# Changing a nanobody against an Enterobacteriaceae thermonuclease

The target was a thermonuclease family protein from Enterobacteriaceae.

Target sequence: MRVRLYGIDAPESKQAWGQKSKQALSTAVAGKTVKVVNHGPDVYGRELGTIWLDGYDINASMVDSGLAWVYRFQDEAVVPSYIKFDTGAKNASIGLWSDKSPIPPWEWRQINKKTEKPEKKTPRPNW

Starting nanobody, numbered sequentially rather than by an antibody scheme: QVQLQESGGGLVQAGGSLRLSCTTSGFSDPNFKSSWFRQAPGEEREFVGAIYSIFGITYYADSVKGRFTISRDNAKNTFYLQMNSLKTEDTAVYYCAAKPMPKPDWDDPEYWGQGTQVTVSS

Modelled complex:
């Protein structure tokens, strides 16, 4: 499933906890019927979505269990109701918060960013 | 009417083992976080470990890592804390806790058992 998770920022694949977070998400949804609430595509045509399983918000659950950060734009949480799960995971020192000085994914991307020029190609089907 | 009840506590010599059980009832969905905490007299409650079955992950406090194991048996509505290589500093009242996974319009409380005493003698 190739859906970007709306409102959260998971560690990158080569970042600490990145593979564990990816595997945990796969484990949660594998072989199950989920509902995806679509928030539209990003600039690369990937759908931003919230994954629901049996009435539970999987995006929120990733934050609650220390597997992802709350995504913020200009210092404001895109989904403010996720803040309490972020605080709870930090206070319990679970998941990625068990690391003494965890690097946020947005900072990790800047440290590891290479110059790329994504050019407009053919339009995406969902835009 | 969610209920949690610990059992299996008792007196054990240092270096020994003990297995605690937490029997759950009243949950309509098996997708809940299952946790163990402990509290020694005059101290704050301390996190011991948790299992997030939906994600297939477990967490442990550094003080118990490698010695304690959490497992869950959904068929018996029970989760466990296997405690090995016990030390006198593991002496505490042990509590099990459970919390349903998040919903956007629902702020579920964390549910707690009444506690079971574990005493580790030297």
């Amino acid at each position: 499933m190739r859906v970007r998770l709306y409102g959260i920022d998971a560690p990158e694949s080569k970042q600490a906890w990145g593979q564990k977070s990816k595997q945990a998400l796969s484990t949660a949804v594998a072989g199950k019927t989920v509902k995806v609430v679509n928030h539209g595509p990003d600039v690369y045509g990937r759908e931003l979505g919230t994954i629901w399983l049996d009435g539970y918000d999987i995006n929120a659950s990733m934050v609650d269990s220390g597997l992802a950060w709350v995504y913020r734009f200009q210092d404001e949480a895109v989904v403010p109701s996720y803040i309490k799960f972020d605080t709870g995971a930090k206070n319990a020192s679970i998941g990625l918060w068990s690391d003494k000085s965890p690097i946020p994914p947005w900072e990790w991307r800047q440290i590891n960013k290479k110059t790329e020029k994504p050019e407009k190609k053919t339009p995406r089907p969902n835009w | 009417q969610v209920q949690l009840q610990e059992s299996g506590g008792g007196l054990v010599q240092a270096g020994g083992s003990l297995r605690l059980s937490c029997t759950t009832s009243g949950f309509s969905d098996p997708n809940f976080k299952s946790s163990w905490f402990r509290q020694a007299p005059g101290e704050e409650r301390e996190f011991v470990g948790a299992i997030y079955s939906i994600f297939g992950i477990t967490y442990y406090a550094d003080s118990v890592k490698g010695r304690f194991t959490i497992s869950r048996d959904n068929a018996k509505n029970t989760f466990y804390l296997q405690m090995n290589s016990l030390k006198t500093e593991d002496t505490a009242v042990y509590y099990c806790a459970a919390k349903p996974m998040p919903k956007p319009d629902w702020d579920d409380p964390e549910y707690w058992g009444q506690g079971t005493q574990v005493t580790v003698s030297s």

Every structure and outcome here came from computer prediction, and none was measured.

## I54V, F55M and Y59F

The first mutant made three changes in CDR2: I54V, F55M and Y59F. The binder's I54 had touched target A28 and L53, and F55 had nestled among target A24, A28, S61, M62, S65 and L67. Y59 had rested against target W17, S65, I94 and G95, hydrogen-bonding to the S65 backbone.

Predicted binding was reduced, so the starting design remained the baseline, the best design so far. V54 only grazed the target, M55 kept just A24 and M62, and F59 lacked the hydroxyl for the hydrogen bond. Any of these losses could have contributed.

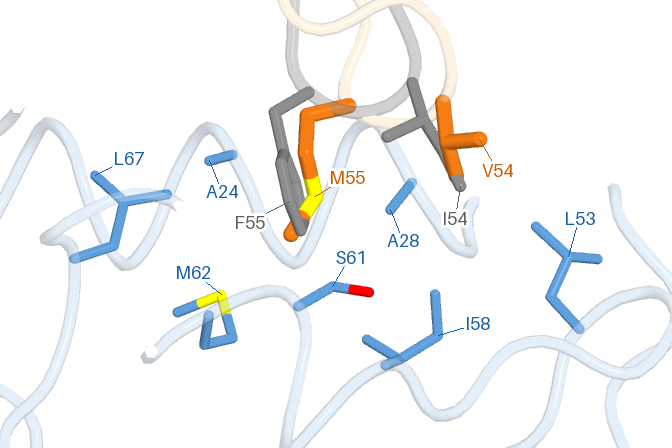
F55M and I54V beside target A24, A28, L53 and M62, with old side chains gray, new ones orange and target residues blue. Here and below, any dashes link polar atoms that lie close in one sampled model; some don't hold up in repeat predictions, and the text doesn't count them.

## Y59N

Next, Y59N put a short amide in place of the ring that had lain against target W17, S65, I94 and G95.

This mutant was expected to be a far weaker binder. N59 touched only W17, and the hydrogen bond to the S65 backbone vanished. Asparagine can make such bonds, but it probably lacked the reach here.

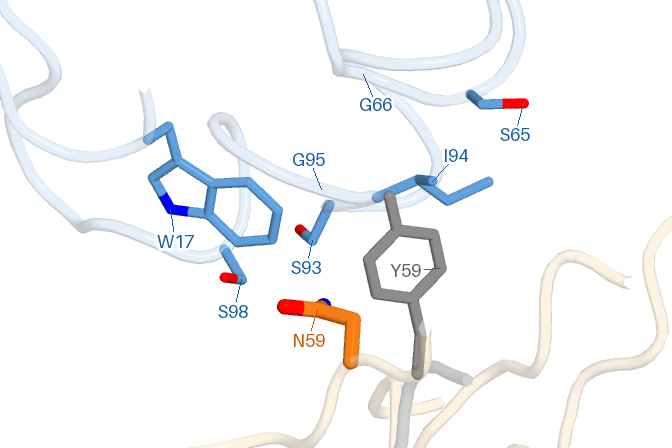
Y59N with target W17, S65, I94 and G95.

## F55V

F55V exchanged the ring lying between the target helices bearing A24 and M62 for a small, branched hydrophobic group.

The change reduced predicted binding. V55 merely brushed the ring's former neighbors, and the binder's P102 lost its backbone hydrogen bond with target D57. Being hydrophobic was apparently not enough without the bulk to fill the space.

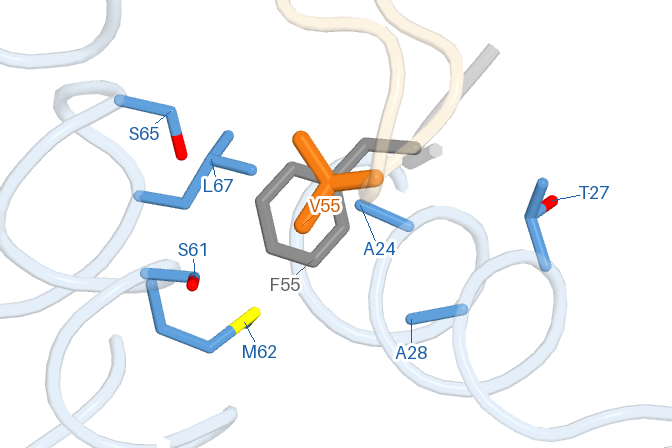
F55V among target A24, A28, S61, M62, S65 and L67.

## N31F

Over in CDR1, N31F replaced an asparagine that had leaned on target Y56.

Predicted binding improved, and this mutant became the baseline. F31 kept Y56 and also reached target L53 and D54, so the ring plausibly buried more of that loop. The binder shifted too: its Y52 gained a hydrogen bond to the backbone of target D64, while its F47 left target I94.

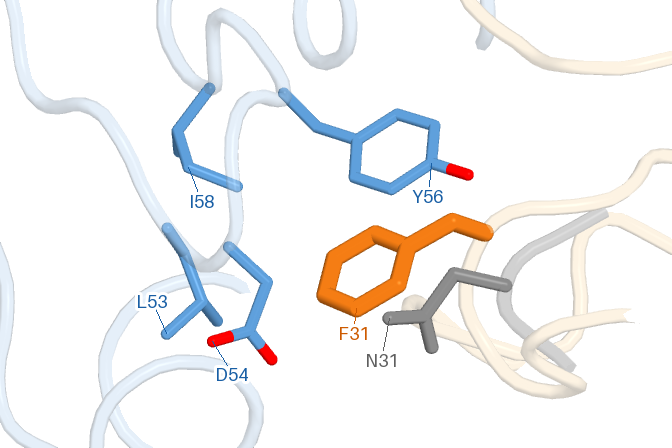
N31F beside target L53, D54, Y56 and I58.

## K33R

K33R kept the positive charge at a CDR1 position that had made no lasting contact with the target.

The result was a weaker predicted binder, and the change was dropped. Yet R33 formed a salt bridge with target D64, hydrogen-bonded to its backbone and touched target I94. As the pose shifted, the binder's Y52 lost its own packing and backbone hydrogen bond at D64, so the new interactions may have displaced more useful ones.

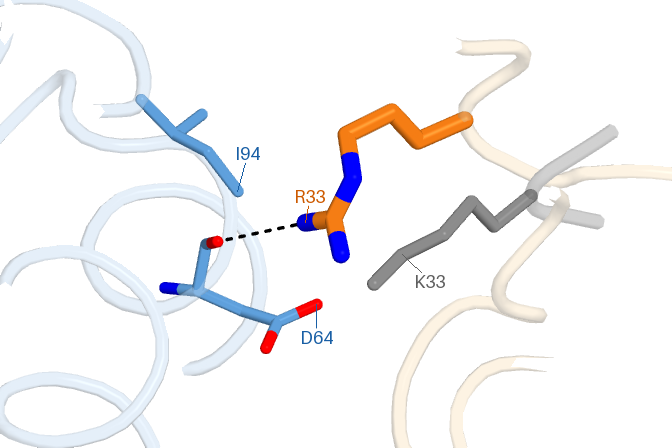
K33R with target D64 and I94.

## F31Y, I54M and F55T

This mutant combined F31Y, I54M and F55T. In the baseline, F31 had covered target L53, D54 and Y56, I54 had touched target A28, and F55 had filled the space between the helices.

Predicted binding fell sharply. Y31 added a hydrogen bond to target D54, and M54 extended to target Y56 and I58, but T55 retained only A24. Given the earlier valine result, losing F55 was the likeliest cause, although threonine was never tested alone.

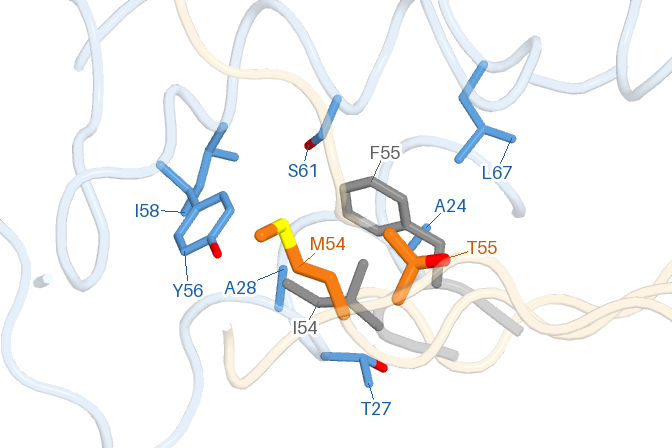
F55T and I54M near target A24, A28, Y56 and I58.

## Y52H, I54W and P104M

Y52H, I54W and P104M came together. Y52 had hydrogen-bonded to target D64 and touched S65 and I94, I54 had met target A28, and P104 in CDR3 had rested on target K84 and F85.

A much weaker binder was predicted. The mutant could not be placed reliably on the target, so there were no contacts to explain the loss.

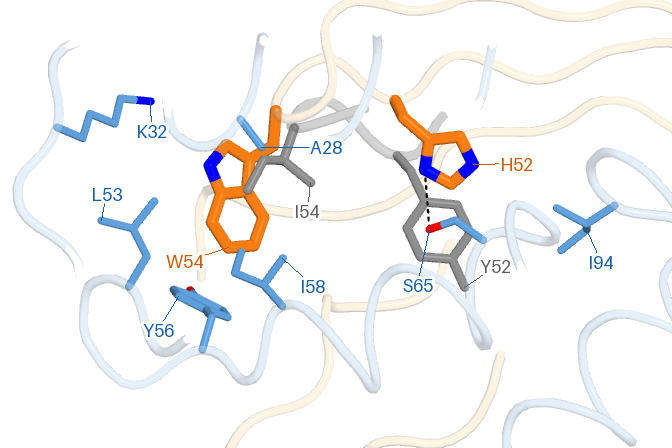
I54W and Y52H with target A28, L53, S65 and I94.

## I57Y, P102M and P104Q

I57Y enlarged a side chain that had touched target W17 and L67. Alongside it, P102M and P104Q replaced CDR3 prolines, the first of which had contacted target A60, D64 and F85, and the second K84 and F85.

Predicted binding was greatly reduced. Y57 kept the same partners, M102 lay against target Y56, D57, A60 and S61, and Q104 found no stable partner. Prolines restrict the backbone, so removing both may have loosened the loop, but the individual effects could not be separated.

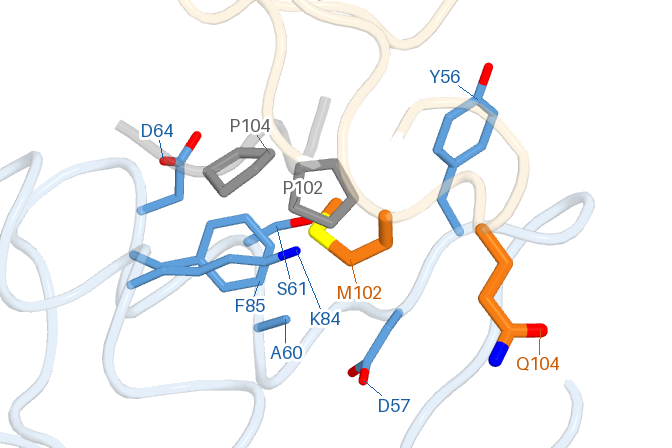
P102M and P104Q near target Y56, A60, D64, K84 and F85.

## K33R, I54L and K99R

K33R returned, now with I54L and K99R. Neither lysine had engaged the target consistently, while I54 had touched target A28.

This mutant was expected to be a stronger binder, and all three changes joined N31F in the baseline. L54 reached target I58 as well as A28, R99 formed a salt bridge with target D64, and R33 had no regular partner. In the shifted pose, Y59 regained target W17 and its hydrogen bond to the S65 backbone.

Better hydrophobic fit and charge pairing were both plausible reasons. Since K33R alone had hurt, the other changes seemed likelier contributors, but neither was isolated.

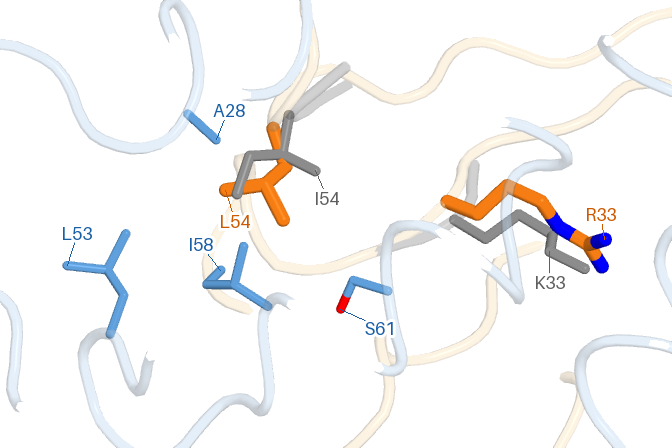
I54L and K33R with target A28, L53, I58 and S61.

## I57V

I57V trimmed a carbon from a side chain that had only skimmed target W17 and L67.

Predicted binding was essentially unchanged, and the baseline kept isoleucine. V57 made glancing contact with target A24, suggesting that little depended on either side chain.

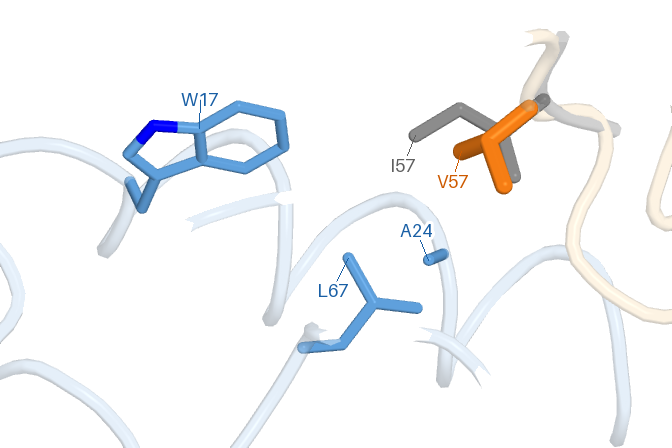
I57V near target W17, A24 and L67.

## F32S

F32S placed a small polar residue in CDR1, where the ring had made only faint contact with target Y56.

Here predicted binding was reduced. S32 made no persistent contact, and the binder's F31 and W106 lost their packing against target D54 and K84, respectively. Perhaps F32 had supported the shape of the binding loops, since its direct contact explained little.

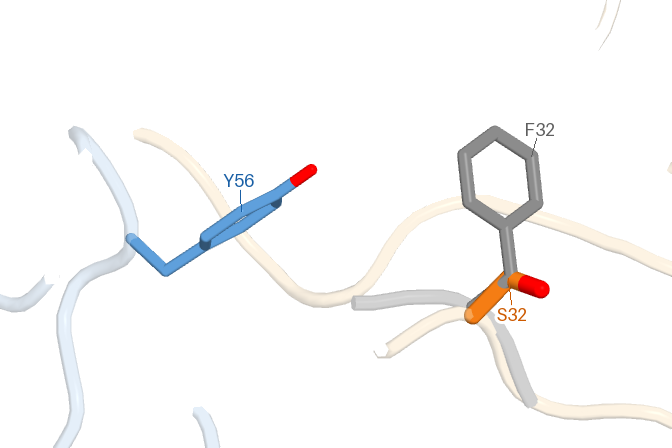
F32S beside target Y56.

## F31I

Next door, F31I substituted a branched aliphatic side chain for the ring spanning target L53, D54 and Y56.

The mutant was expected to bind more weakly. I31 held none of those contacts, although the binder's D29 and P30 picked up Y56. As with the original asparagine, the likely shortcoming was the lack of a broad, flat face to lay across the loop.

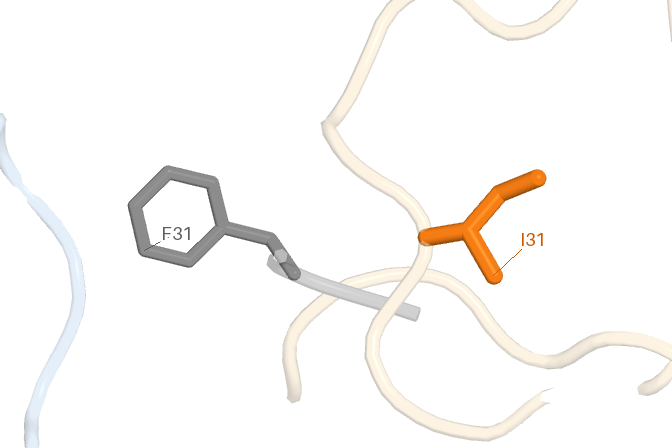
F31I, with the old binder superimposed on the new pose.

## F55P

F55P introduced proline where phenylalanine had contacted target A24, A28, S61, M62, S65 and L67.

The reduction in predicted binding was large, and no trustworthy arrangement of the complex emerged. Proline removed the aromatic ring and may also have distorted CDR2, though no contacts were available to check that idea.

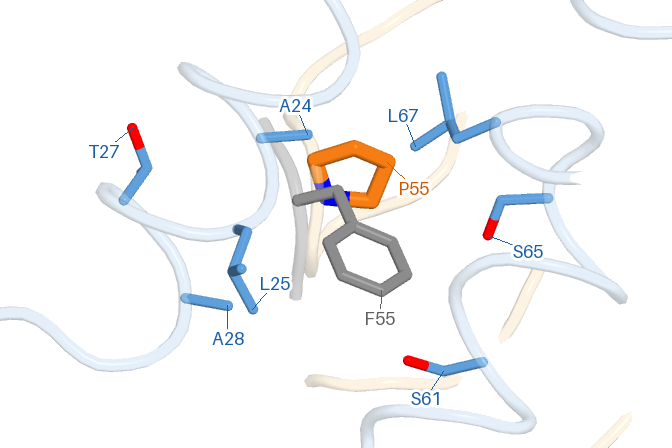
F55P with target A24, A28, S61, S65 and L67.

## F55V on the updated baseline

F55V was then repeated on the updated baseline, where F55 still sat between the same target helices.

Once again, a weaker binder was predicted. V55 packed against only A24 and L67, and the binder's L54 lost target A28. The accumulated changes had apparently not removed the need for a large side chain here.

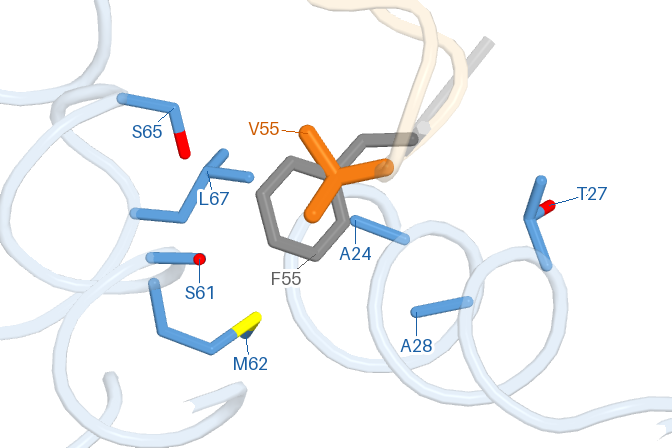
F55V near target A24, A28, M62 and L67.

## F55N

F55N brought a polar amide into that same space, where the ring had touched target alanines and serines along with M62 and L67.

Predicted binding dropped steeply. N55 touched target A24 and gained a hydrogen bond to S65, but this was probably poor compensation for the lost hydrophobic packing.

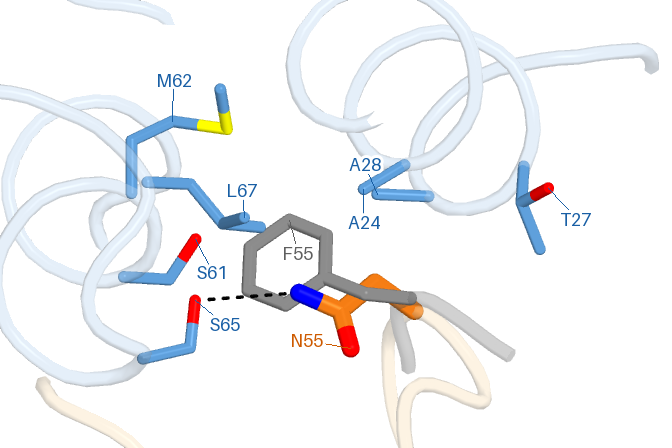
F55N among target A24, M62, S65 and L67.

## Y59V

Y59V replaced the tyrosine that had contacted target W17, S65, I94 and G95 and hydrogen-bonded to the S65 backbone.

This was expected to be a far weaker binder. V59 kept only W17, while the binder's Y52 lost target I94 and F55 lost target S65. Polar asparagine and nonpolar valine had now fared alike, suggesting that this site depended on tyrosine's reach, with its ring and hydroxyl.

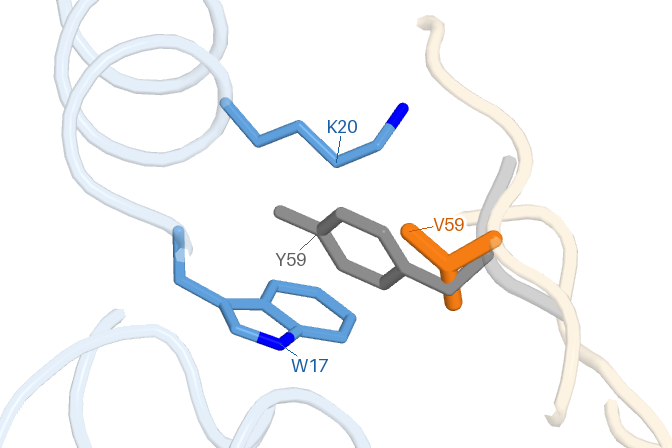
Y59V near target W17 and K20, with the old binder superimposed on the new pose.

## N31F, K33R, I54L and K99R together

The best design carried N31F, K33R, I54L and K99R. Its interface was modelled with confidence, and its predicted binding was greatly improved over the start.

Final sequence: QVQLQESGGGLVQAGGSLRLSCTTSGFSDPFFRSSWFRQAPGEEREFVGAIYSLFGITYYADSVKGRFTISRDNAKNTFYLQMNSLKTEDTAVYYCAARPMPKPDWDDPEYWGQGTQVTVSS

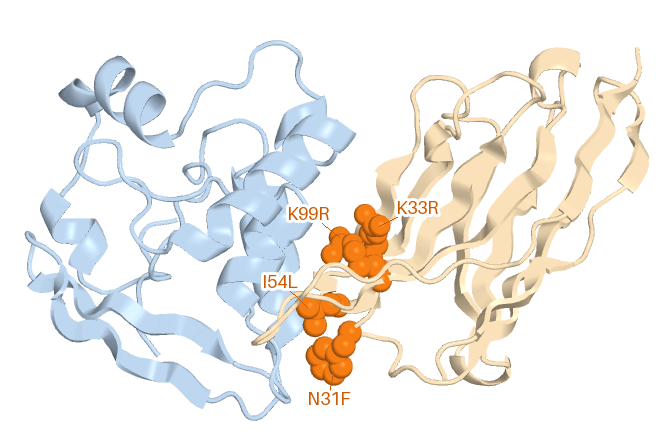
The whole final complex, with the target pale blue, the binder pale orange and side chains that differ from the start as orange spheres.

So what did this target want from a binder? Above all, the predictions favored well-placed aromatic rings: F55 between the target helices, Y59 reaching the backbone of target S65 and the surface around I94, and F31 across target L53, D54 and Y56. They also favored keeping F32, possibly as structural support.

Around those rings, the preferred design set hydrophobic L54 against target A28 and I58, paired positive R99 with target D64, and retained Y52, P102 and P104, although these positions were only tested in combinations. Binder position 57 tolerated valine.

The predictions argued against small side chains at binder positions 55 and 59, especially polar residues or proline at 55, and against giving up the ring at 31. They also cautioned against trading established packing for a new hydrogen bond or salt bridge.